An antibody Fv against a bacterial CBS domain protein

The target was a CBS domain-containing protein from Pseudomonadota: MTTRLKDFATSVVVVVVPETTAYAAAQLMRRHHVGALVVVDNEQKSRPMGVLTDRDLVLALMAEGLDPEVFTAGDIMSVEPVLAHPEMDAMEAVQLMRLHRLRRLVIVDEAGRLTGIVTMEDMLELLNRELAALTTAVVGARDREFEQRA

The starting binder was an antibody Fv: VH: EVQLVESGAEVKKPGASVKVSCKASGYTFTDGFMHWVRQAPGQRLEWMGWINPNNGETKYSQKFQDRVTITRDTSASTAYMELSSLRSEDTAIYYCARELTEFTGNFQIDYPDALDYWGQGTLVTVSS VL: QSALTQPASVSGSPGQSITISCTGTSSDIGYYNFVSWFQQHPGKAPKLMLYDVSIRASGVSSRFSGSKSGNTASLTISGLQAEDEADYYCSSIGDNFEVVFGGGTKLTVL

This is the structural model for those sequences.
């Protein structure tokens, strides 16, 4: 498979800054129906600093009982996100997700600027498209055989 | 060019309802939230609520939640705000306003209070 | 009632700089960069001037700048011109993640 990350549909990335409260982060997740936000630098909003997930919020707010109006995305996020690049092969990205036990990779350009996110769901969608294409080819080969027998 | 064109002025009696329309053009209607804001004569701006045009989900100001209904028709690129049980205090100019949303590639930055394009306003007068 | 407080009026002479304040709480301006400023001329709809504290909307003069310190946001207009005479409103996100506006400030250019 030679599909590069830039060539297939990915989830829209919703971003916040480190000062964003846990409450506002949860509201933005709900507003956009996403399970993760990329935390970007307040002064350079193209520079990713971390990833904040709904699981992170559950652990911080529910399990540890932290105040969502006091604690922020910067307090709770996973720092130093595993980075991918737009030219990376889809299967290489899957291997990074497996190696680092992640469901998401942050995509950056050569300057380190945020260009997107790729998820395991995006990888499943890509594989489903490839499977559908093979199914269509099998049906087409069968139909050609029937036409030749006639 | 982005344009929001609202329906014409209305005169209503107390207890009636009013429905204001807001037709969007010059952009993809479903790309951003649509807000409704009113302004009584000589008074401040008051936020009434928003609608997500993609799925019809709404959020209403606590002040108006019992009387306001915001809807949309995606095929007509039009949002609607209906205010029921009108009172004289509801005499105001009613604006629709688009929320600014920035997209760069696959990433989106939200500015929930940034309303970048406004309708011309619809005067609703409530008098007996 | 509004969560954001603005002075009722400010004035300045052509060519001067003026600053309009917008004071909220730690639950809005203090914790968020969701701060916008709107200009409204009489009989007209509001116009977005600044958002995200300090980003100028498209087509807005560099004479308009914004900043924030603690619970207070500020709009600064340098090189005042007659056409700057208008009402100015700030906004933020307040309780229940709702949009809130300031009471407005009437700018008079003398």
């Amino acid at each position: 498979m030679t599909t590069r990350l830039k060539d297939f549909a990915t989830s829209v990335v919703v971003v916040v800054v480190p000062e964003t409260t846990a409450y506002a982060a949860a509201q933005l997740m709900r507003r956009h129906h996403v399970g993760a936000l990329v935390v970007v630098d307040n002064e350079q909003k193209s520079r990713p600093m971390g990833v904040l997930t709904d699981r992170d919020l559950v652990l911080a707010l529910m399990a540890e009982g932290l105040d969502p109006e006091v604690f922020t995305a910067g307090d709770i996020m996973s720092v130093e996100p595993v980075l991918a690049h737009p030219e990376m092969d889809a299967m290489e990205a899957v291997q990074l997700m497996r190696l680092h036990r992640l469901r998401r990779l942050v995509i950056v350009d050569e300057a380190g600027r945020l260009t997107g996110i790729v998820t395991m769901e995006d990888m499943l969608e890509l594989l489903n498209r490839e499977l559908a294409a093979l199914t269509t080819a099998v049906v087409g080969a069968r139909d050609r055989e029937f036409e030749q027998r006639a | 060019e982005v344009q929001l064109v609202e329906s014409g002025a209305e005169v209503k009696k107390p207890g009636a309802s009013v429905k204001v329309s807001c037709k969007a053009s010059g952009y993809t209607f479903t790309d951003g939230f649509m807000h409704w804001v009113r302004q009584a004569p000589g008074q401040r701006l008051e936020w009434m609520g928003w609608i997500n045009p993609n799925n019809g989900e709404t959020k209403y100001s606590q002040k108006f939640q019992d009387r306001v209904t915001i809807t949309r028709d995606t095929s007509a690129s039009t949002a609607y705000m209906e205010l029921s049980s009108l009172r004289s205090e509801d005499t105001a100019i009613y604006y629709c306003a688009r929320e600014l949303t920035e997209f760069t590639g696959n990433f989106q930055i939200d500015y929930p209070d940034a309303l970048d394009y406004w309708g011309q306003g619809t005067l609703v007068t409530v008098s007996s | 009632q509004s969560a954001l407080t603005q002075p009722a009026s400010v004035s300045g002479s052509p060519g001067q700089s003026i600053t309009i304040s917008c004071t909220g709480t730690s639950s809005d301006i203090g914790y968020y960069n969701f701060v916008s400023w709107f200009q409204q001329h009489p009989g007209k709809a509001p116009k977005l001037m600044l958002y995200d504290v300090s980003i100028r909307a498209s087509g807005v003069s560099s004479r308009f700048s914004g900043s924030k310190s603690g619970n207070t946001a500020s709009l600064t207009i340098s090189g005042l011109q007659a056409e700057d005479e208008a009402d100015y409103y700030c906004s933020s996100i307040g309780d229940n993640f709702e949009v809130v506006f300031g009471g407005g400030t009437k700018l008079t250019v003398l």

The site combined a helical face of the target, from Tyr23 to His32, with a strand from Val13 to Val15 and nearby loops. The third heavy-chain binding loop, CDR-H3, made backbone hydrogen bonds to the strand. Heavy Phe33, Glu99 and Asp110 surrounded target Arg31, while light Tyr32 and Phe97 rested against the helix.

Numbering is sequential along each chain, and binder residues are marked heavy or light. All structures and outcomes reflect a computational model's view of the interface, not laboratory measurements. Each trial was compared with the parent sequence, the best design up to that point.

The first trial, heavy Phe33Arg with light Ser27Gly/Tyr31Glu, gave a prediction of far poorer binding. The variant could not be placed reliably. In the parent, heavy Phe33 lay against target Arg31, light Tyr31 against target Thr21, and light Ser27 grazed target Glu69. Two aromatic contacts were exchanged for charges, and repulsion between the new arginine and target Arg31 may have contributed.

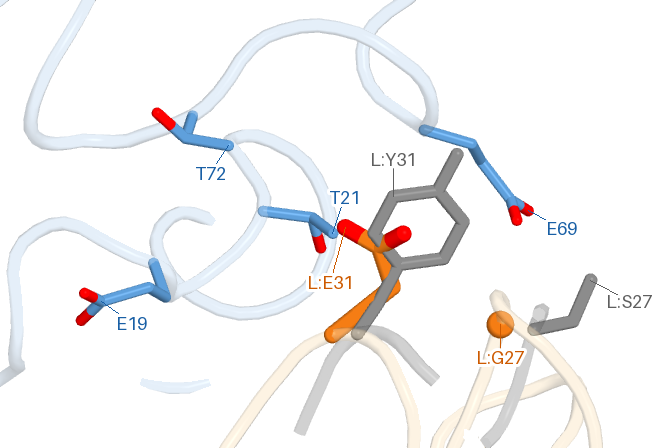
Light Tyr31Glu/Ser27Gly near target Thr21 and Glu69, with old side chains gray, new ones orange and target residues blue. Only one of the repeated predictions is pictured each time, with dashes for its possible hydrogen bonds; the text follows the consensus of the predictions, so the two can differ.

For heavy Phe33Asp/Asn106Tyr/Gln108Val with light Asn33Leu, the computed call was worse. Heavy Asp33 formed a salt bridge with target Arg31, but heavy Asp110 lost its own, so one ion pair merely replaced another. Heavy Tyr106 met target Thr115 but gave up the backbone hydrogen bond to target Val13, and heavy Val108 lost the one to target Val15. Light Leu33 only brushed the target. Frayed strand pairing was one plausible cost.

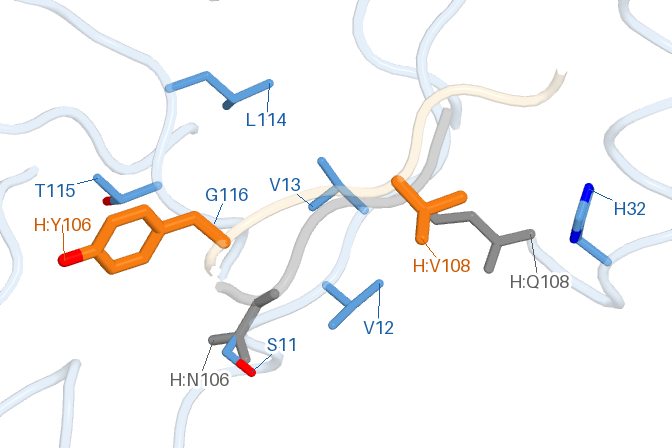
Heavy Asn106Tyr/Gln108Val near target Val12, Val13 and Thr115.

With heavy Glu57Asp/Asn106Trp and light Asn33Leu, binding was expected to improve. Heavy Asp57 hydrogen-bonded to target His33, which the longer glutamate had only skimmed. Heavy Trp106 kept the backbone bond to target Val13 and added contact with target Thr115. Light Leu33, replacing a scarcely engaged asparagine, settled against target Val17 and Glu19, and light Tyr31 gained contact with target Glu69. The credit could not be divided, and all three substitutions entered the parent sequence.

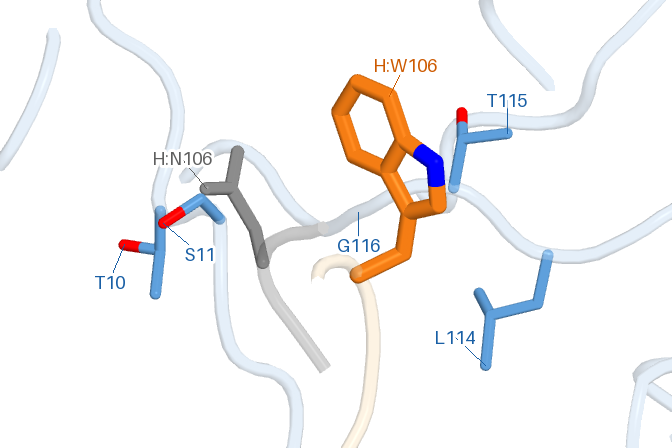
Heavy Asn106Trp near target Ser11, Leu114 and Thr115.

The next trial examined heavy Phe103Met/Trp106Asn/Phe107Ser with light Tyr31Asn, and the prediction was enhanced binding. Flexible heavy Met103 fitted against target Val12, which phenylalanine had hardly reached. The restored heavy Asn106 kept the tryptophan's contacts and added hydrogen bonds to the backbone of target Ser11 and Thr115. Light Asn31 traded packing for a hydrogen bond to target Glu69. Heavy Ser107 retained only target Val15 from the broad patch that phenylalanine had covered, and light Asp52 lost its salt bridge to target Lys45. The new contacts apparently outweighed these losses, and the variant became the parent sequence.

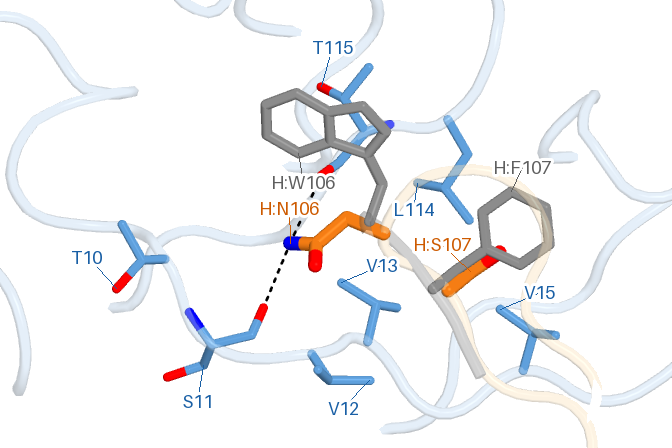
Heavy Trp106Asn/Phe107Ser near target Ser11, Val13, Val15 and Thr115.

Modelling heavy Asp110Trp with light Asn31Lys/Phe34Met/Phe97Trp suggested much poorer binding. Heavy Trp110 still touched target His32 but lacked the aspartate's hydrogen bond to it and salt bridge to target Arg31. Heavy Met103 also left target Val12, and heavy Asn106 lost its bond to the strand. Light Trp97 stayed on the helix, meeting target Leu28 in place of Tyr23, while light Met34 made no lasting contact. New salt bridges, from light Lys31 to target Glu69 and light Asp52 to target Lys45, evidently did not compensate.

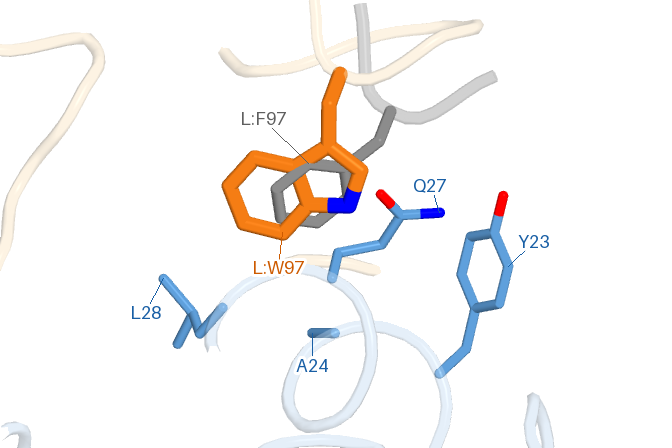
Light Phe97Trp near target Tyr23, Ala24, Gln27 and Leu28.

For heavy Glu99Arg/Asp110Ser with light Phe34Tyr, the predicted result was far worse. No dependable complex emerged. Both carboxylates that had paired with target Arg31 were gone, and one had become a like charge. This seemed a likelier cause than the hydroxyl added at light position 34, which had only grazed target Ala24.

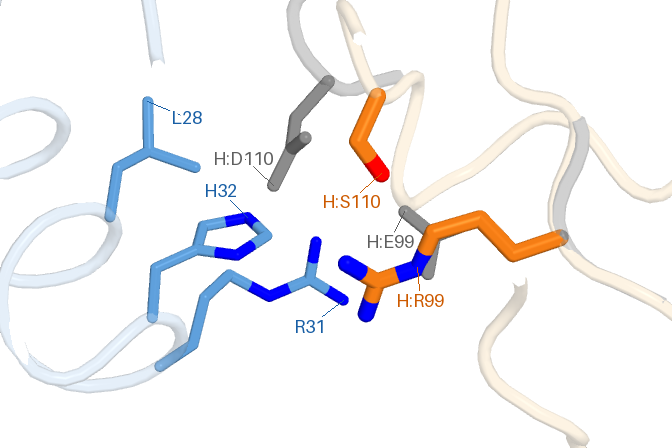
Heavy Asp110Ser/Glu99Arg laid onto the parent's pose near target Leu28, Arg31 and His32.

With heavy Glu99Asp/Asn106Tyr and light Ser27His/Phe97Leu, binding was expected to be severely compromised. The Fv shifted on the target, although heavy Asp99 preserved the salt bridge to target Arg31. Heavy Tyr106 kept its strand pairing but lost the asparagine's bonds to target Ser11 and Thr115. Light Leu97 reached only target Gln27, where the ring had also covered target Tyr23 and Ala24, and light His27 had no steady partner. The losses at heavy 106 and light 97 could each have mattered.

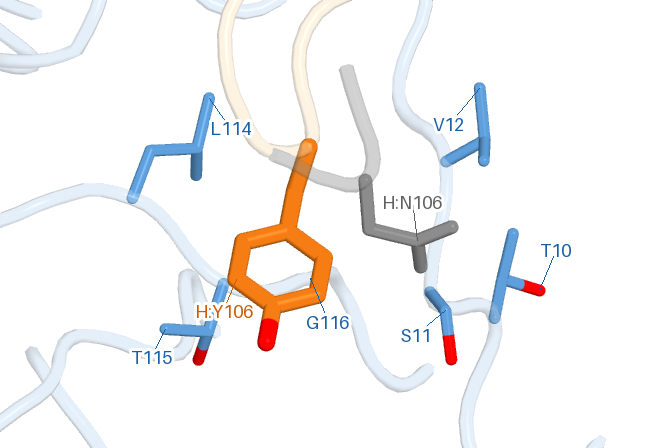
Heavy Asn106Tyr near target Ser11, Val12 and Thr115.

Another trial paired heavy Thr104Gln with light Phe97His, and predicted binding fell sharply. The model found no convincing arrangement. Heavy Thr104 had made only a glancing contact with target Ser46, whereas light Phe97 had lain across the helix. A smaller, more polar imidazole probably suited that surface poorly, though the glutamine may also have disturbed CDR-H3.

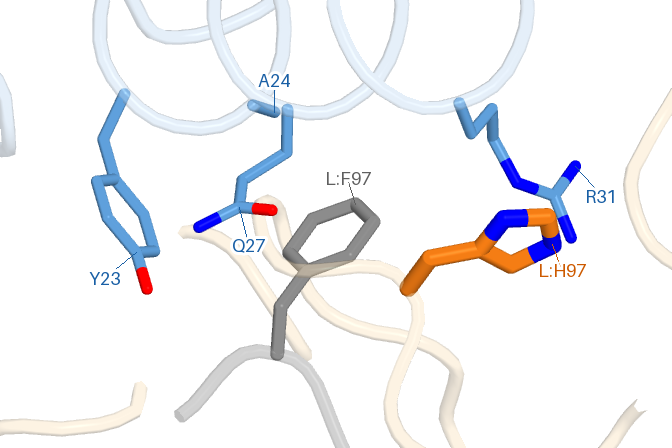
Light Phe97His laid onto the parent's pose near target Tyr23, Ala24 and Gln27.

Modelling heavy Pro112Ile with light Leu33Gly suggested better binding. Heavy Ile112 packed against target Arg31, which proline had scarcely reached. Arginine offers a hydrocarbon stem and a flat face as well as a charge, so a nonpolar neighbour can complement its salt bridges. Light Gly33 made no steady contact, but the leucine had by then become marginal, so little seemed to be sacrificed. Both substitutions passed into the parent sequence.

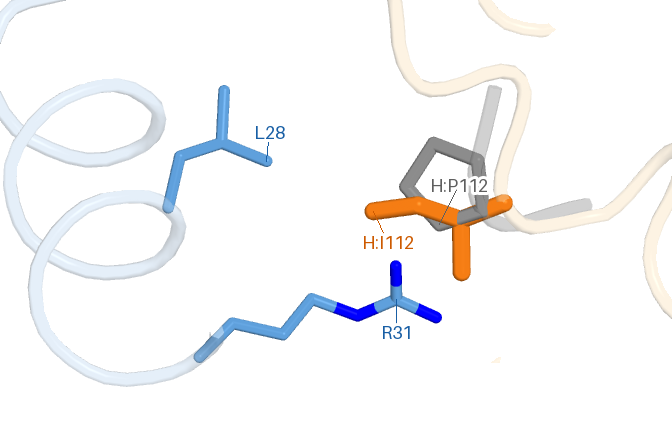
Heavy Pro112Ile near target Leu28 and Arg31.

For heavy Glu99Ala/Asp110Tyr, the computed call was far worse. The binding mode became uncertain. Both salt-bridge partners of target Arg31 were removed, including the carboxylate bonded to target His32. No positive charge was introduced this time, which suggested that losing the acids was harmful in itself, although the tyrosine's bulk may have added to the damage.

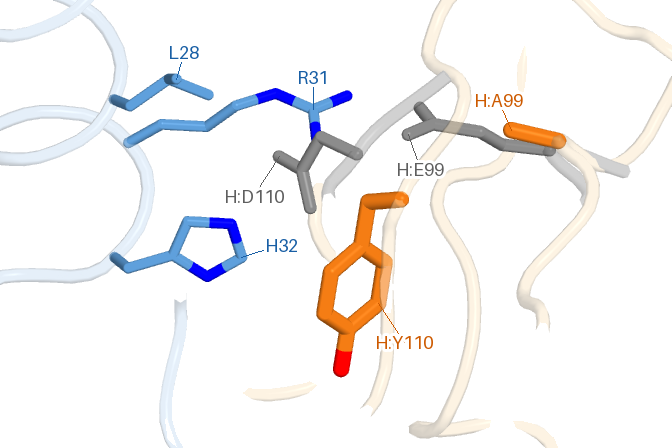
Heavy Asp110Tyr/Glu99Ala laid onto the parent's pose near target Leu28, Arg31 and His32.

With heavy Thr104Gly/Gly105Glu and light Tyr32Ala, binding was expected to suffer greatly. No reliable structure of the complex resulted. Light Tyr32 had covered target Thr21, Tyr23 and Ala24, a surface too wide for alanine. In this parent, heavy Thr104 lay against target Lys45 and made a backbone hydrogen bond to target Ser46, which heavy Gly105 brushed. Moving the glycine by one position may also have changed the loop's preferred turn.

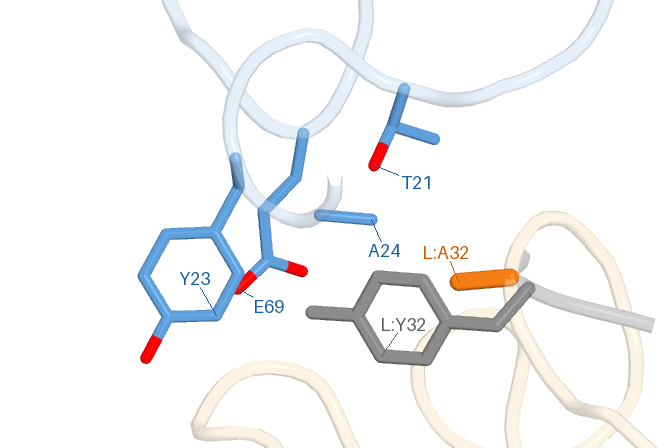
Light Tyr32Ala laid onto the parent's pose near target Thr21, Tyr23 and Ala24.

A further trial combined heavy Phe33Trp/Lys59Ser/Ile109Glu with light Phe97Met, and the prediction was greatly reduced binding. The variant's contacts could not be trusted. Heavy Ile109 had rested on target Val15 and Lys45, and a carboxylate there might have been costly to bury despite the nearby lysine. The ring against target Arg31 and His32 also grew, and the one at light 97 disappeared. Heavy Lys59 had only skirted target Gln27. No single cause could be separated.

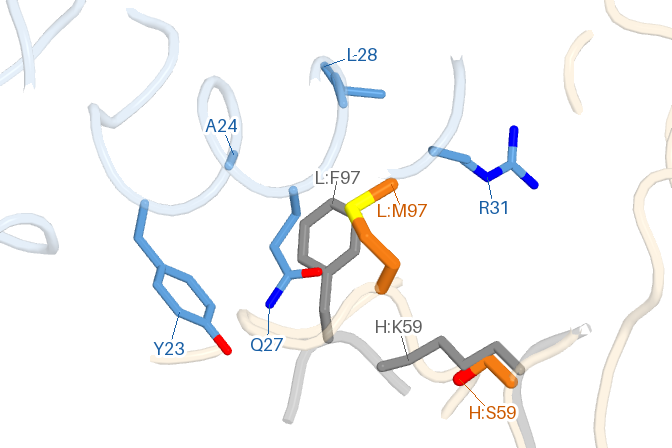
Light Phe97Met and heavy Lys59Ser laid onto the parent's pose near target Tyr23, Ala24 and Gln27.

Modelling heavy Phe33Arg/Lys59Ile suggested far poorer binding. Again the Fv found no well-defined position. Because heavy Lys59 was peripheral, suspicion fell on heavy Arg33, which, as in the first trial, put a positive charge where a ring had lain against target Arg31.

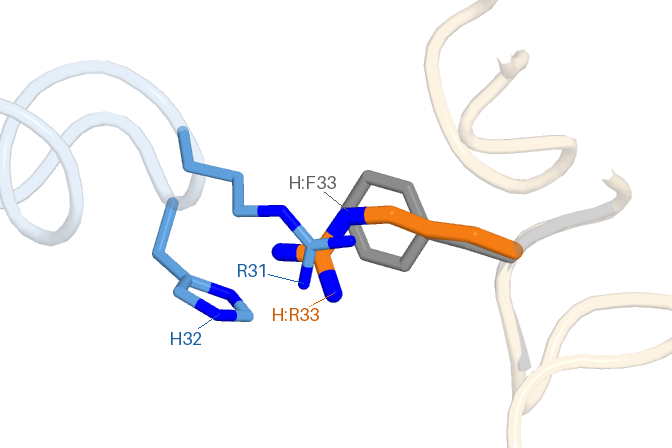
Heavy Phe33Arg laid onto the parent's pose near target Arg31 and His32.

For heavy Asp57Leu/Thr104Ala with light Phe97Ser, the predicted result was much worse. Heavy Leu57 touched target Arg30 but could not supply the hydrogen bond to target His33. Heavy Ala104 lost hold of target Lys45 and Ser46, and small, polar light Ser97 only brushed target Ala24 and Gln27. Three separate parts of the interface thus thinned together.

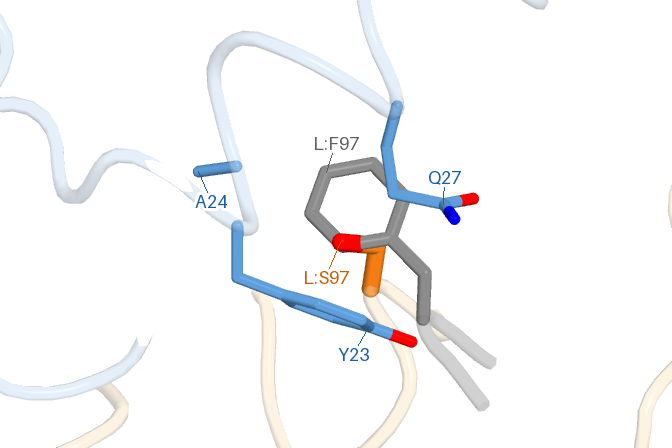
Light Phe97Ser near target Tyr23, Ala24 and Gln27.

The best design came from the ninth trial and carried heavy Glu57Asp/Phe103Met/Phe107Ser/Pro112Ile and light Tyr31Asn/Asn33Gly relative to the start. It was predicted to bind far better than the starting Fv, with a confidently modelled interface.

Its sequence was: VH: EVQLVESGAEVKKPGASVKVSCKASGYTFTDGFMHWVRQAPGQRLEWMGWINPNNGDTKYSQKFQDRVTITRDTSASTAYMELSSLRSEDTAIYYCARELTEMTGNSQIDYIDALDYWGQGTLVTVSS VL: QSALTQPASVSGSPGQSITISCTGTSSDIGNYGFVSWFQQHPGKAPKLMLYDVSIRASGVSSRFSGSKSGNTASLTISGLQAEDEADYYCSSIGDNFEVVFGGGTKLTVL

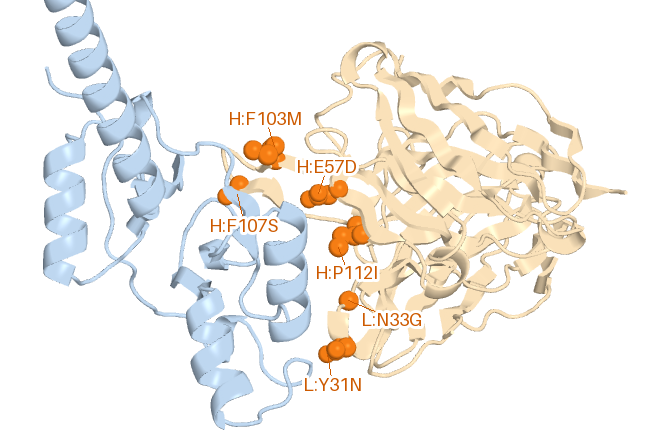
The final complex, with the target pale blue, the binder pale orange and side chains that differ from the start as orange spheres.

The predictions favored a binder that enclosed target Arg31 with both charge and nonpolar surface: acids at heavy 99 and 110, phenylalanine at heavy 33 and isoleucine at heavy 112, with heavy Asp57 bonding to target His33 nearby. Along the target strand, they favored backbone pairing through heavy Asn106 and Gln108, flanked by hydrophobic heavy Met103 and Ile109, while small polar heavy Thr104 and Ser107 engaged the target loop at Lys45 and Ser46. On the helix, they favored the aromatic rings of light Tyr32 and Phe97, with light Asn31 bonding to target Glu69 alongside.

Because substitutions always came in groups, these preferences remained inferences. The changes the predictions disfavored were those that placed positive charge beside target Arg31, removed its acidic partners, loosened the strand pairing or replaced either light-chain ring on the helix. Added salt bridges elsewhere did not make up for such losses.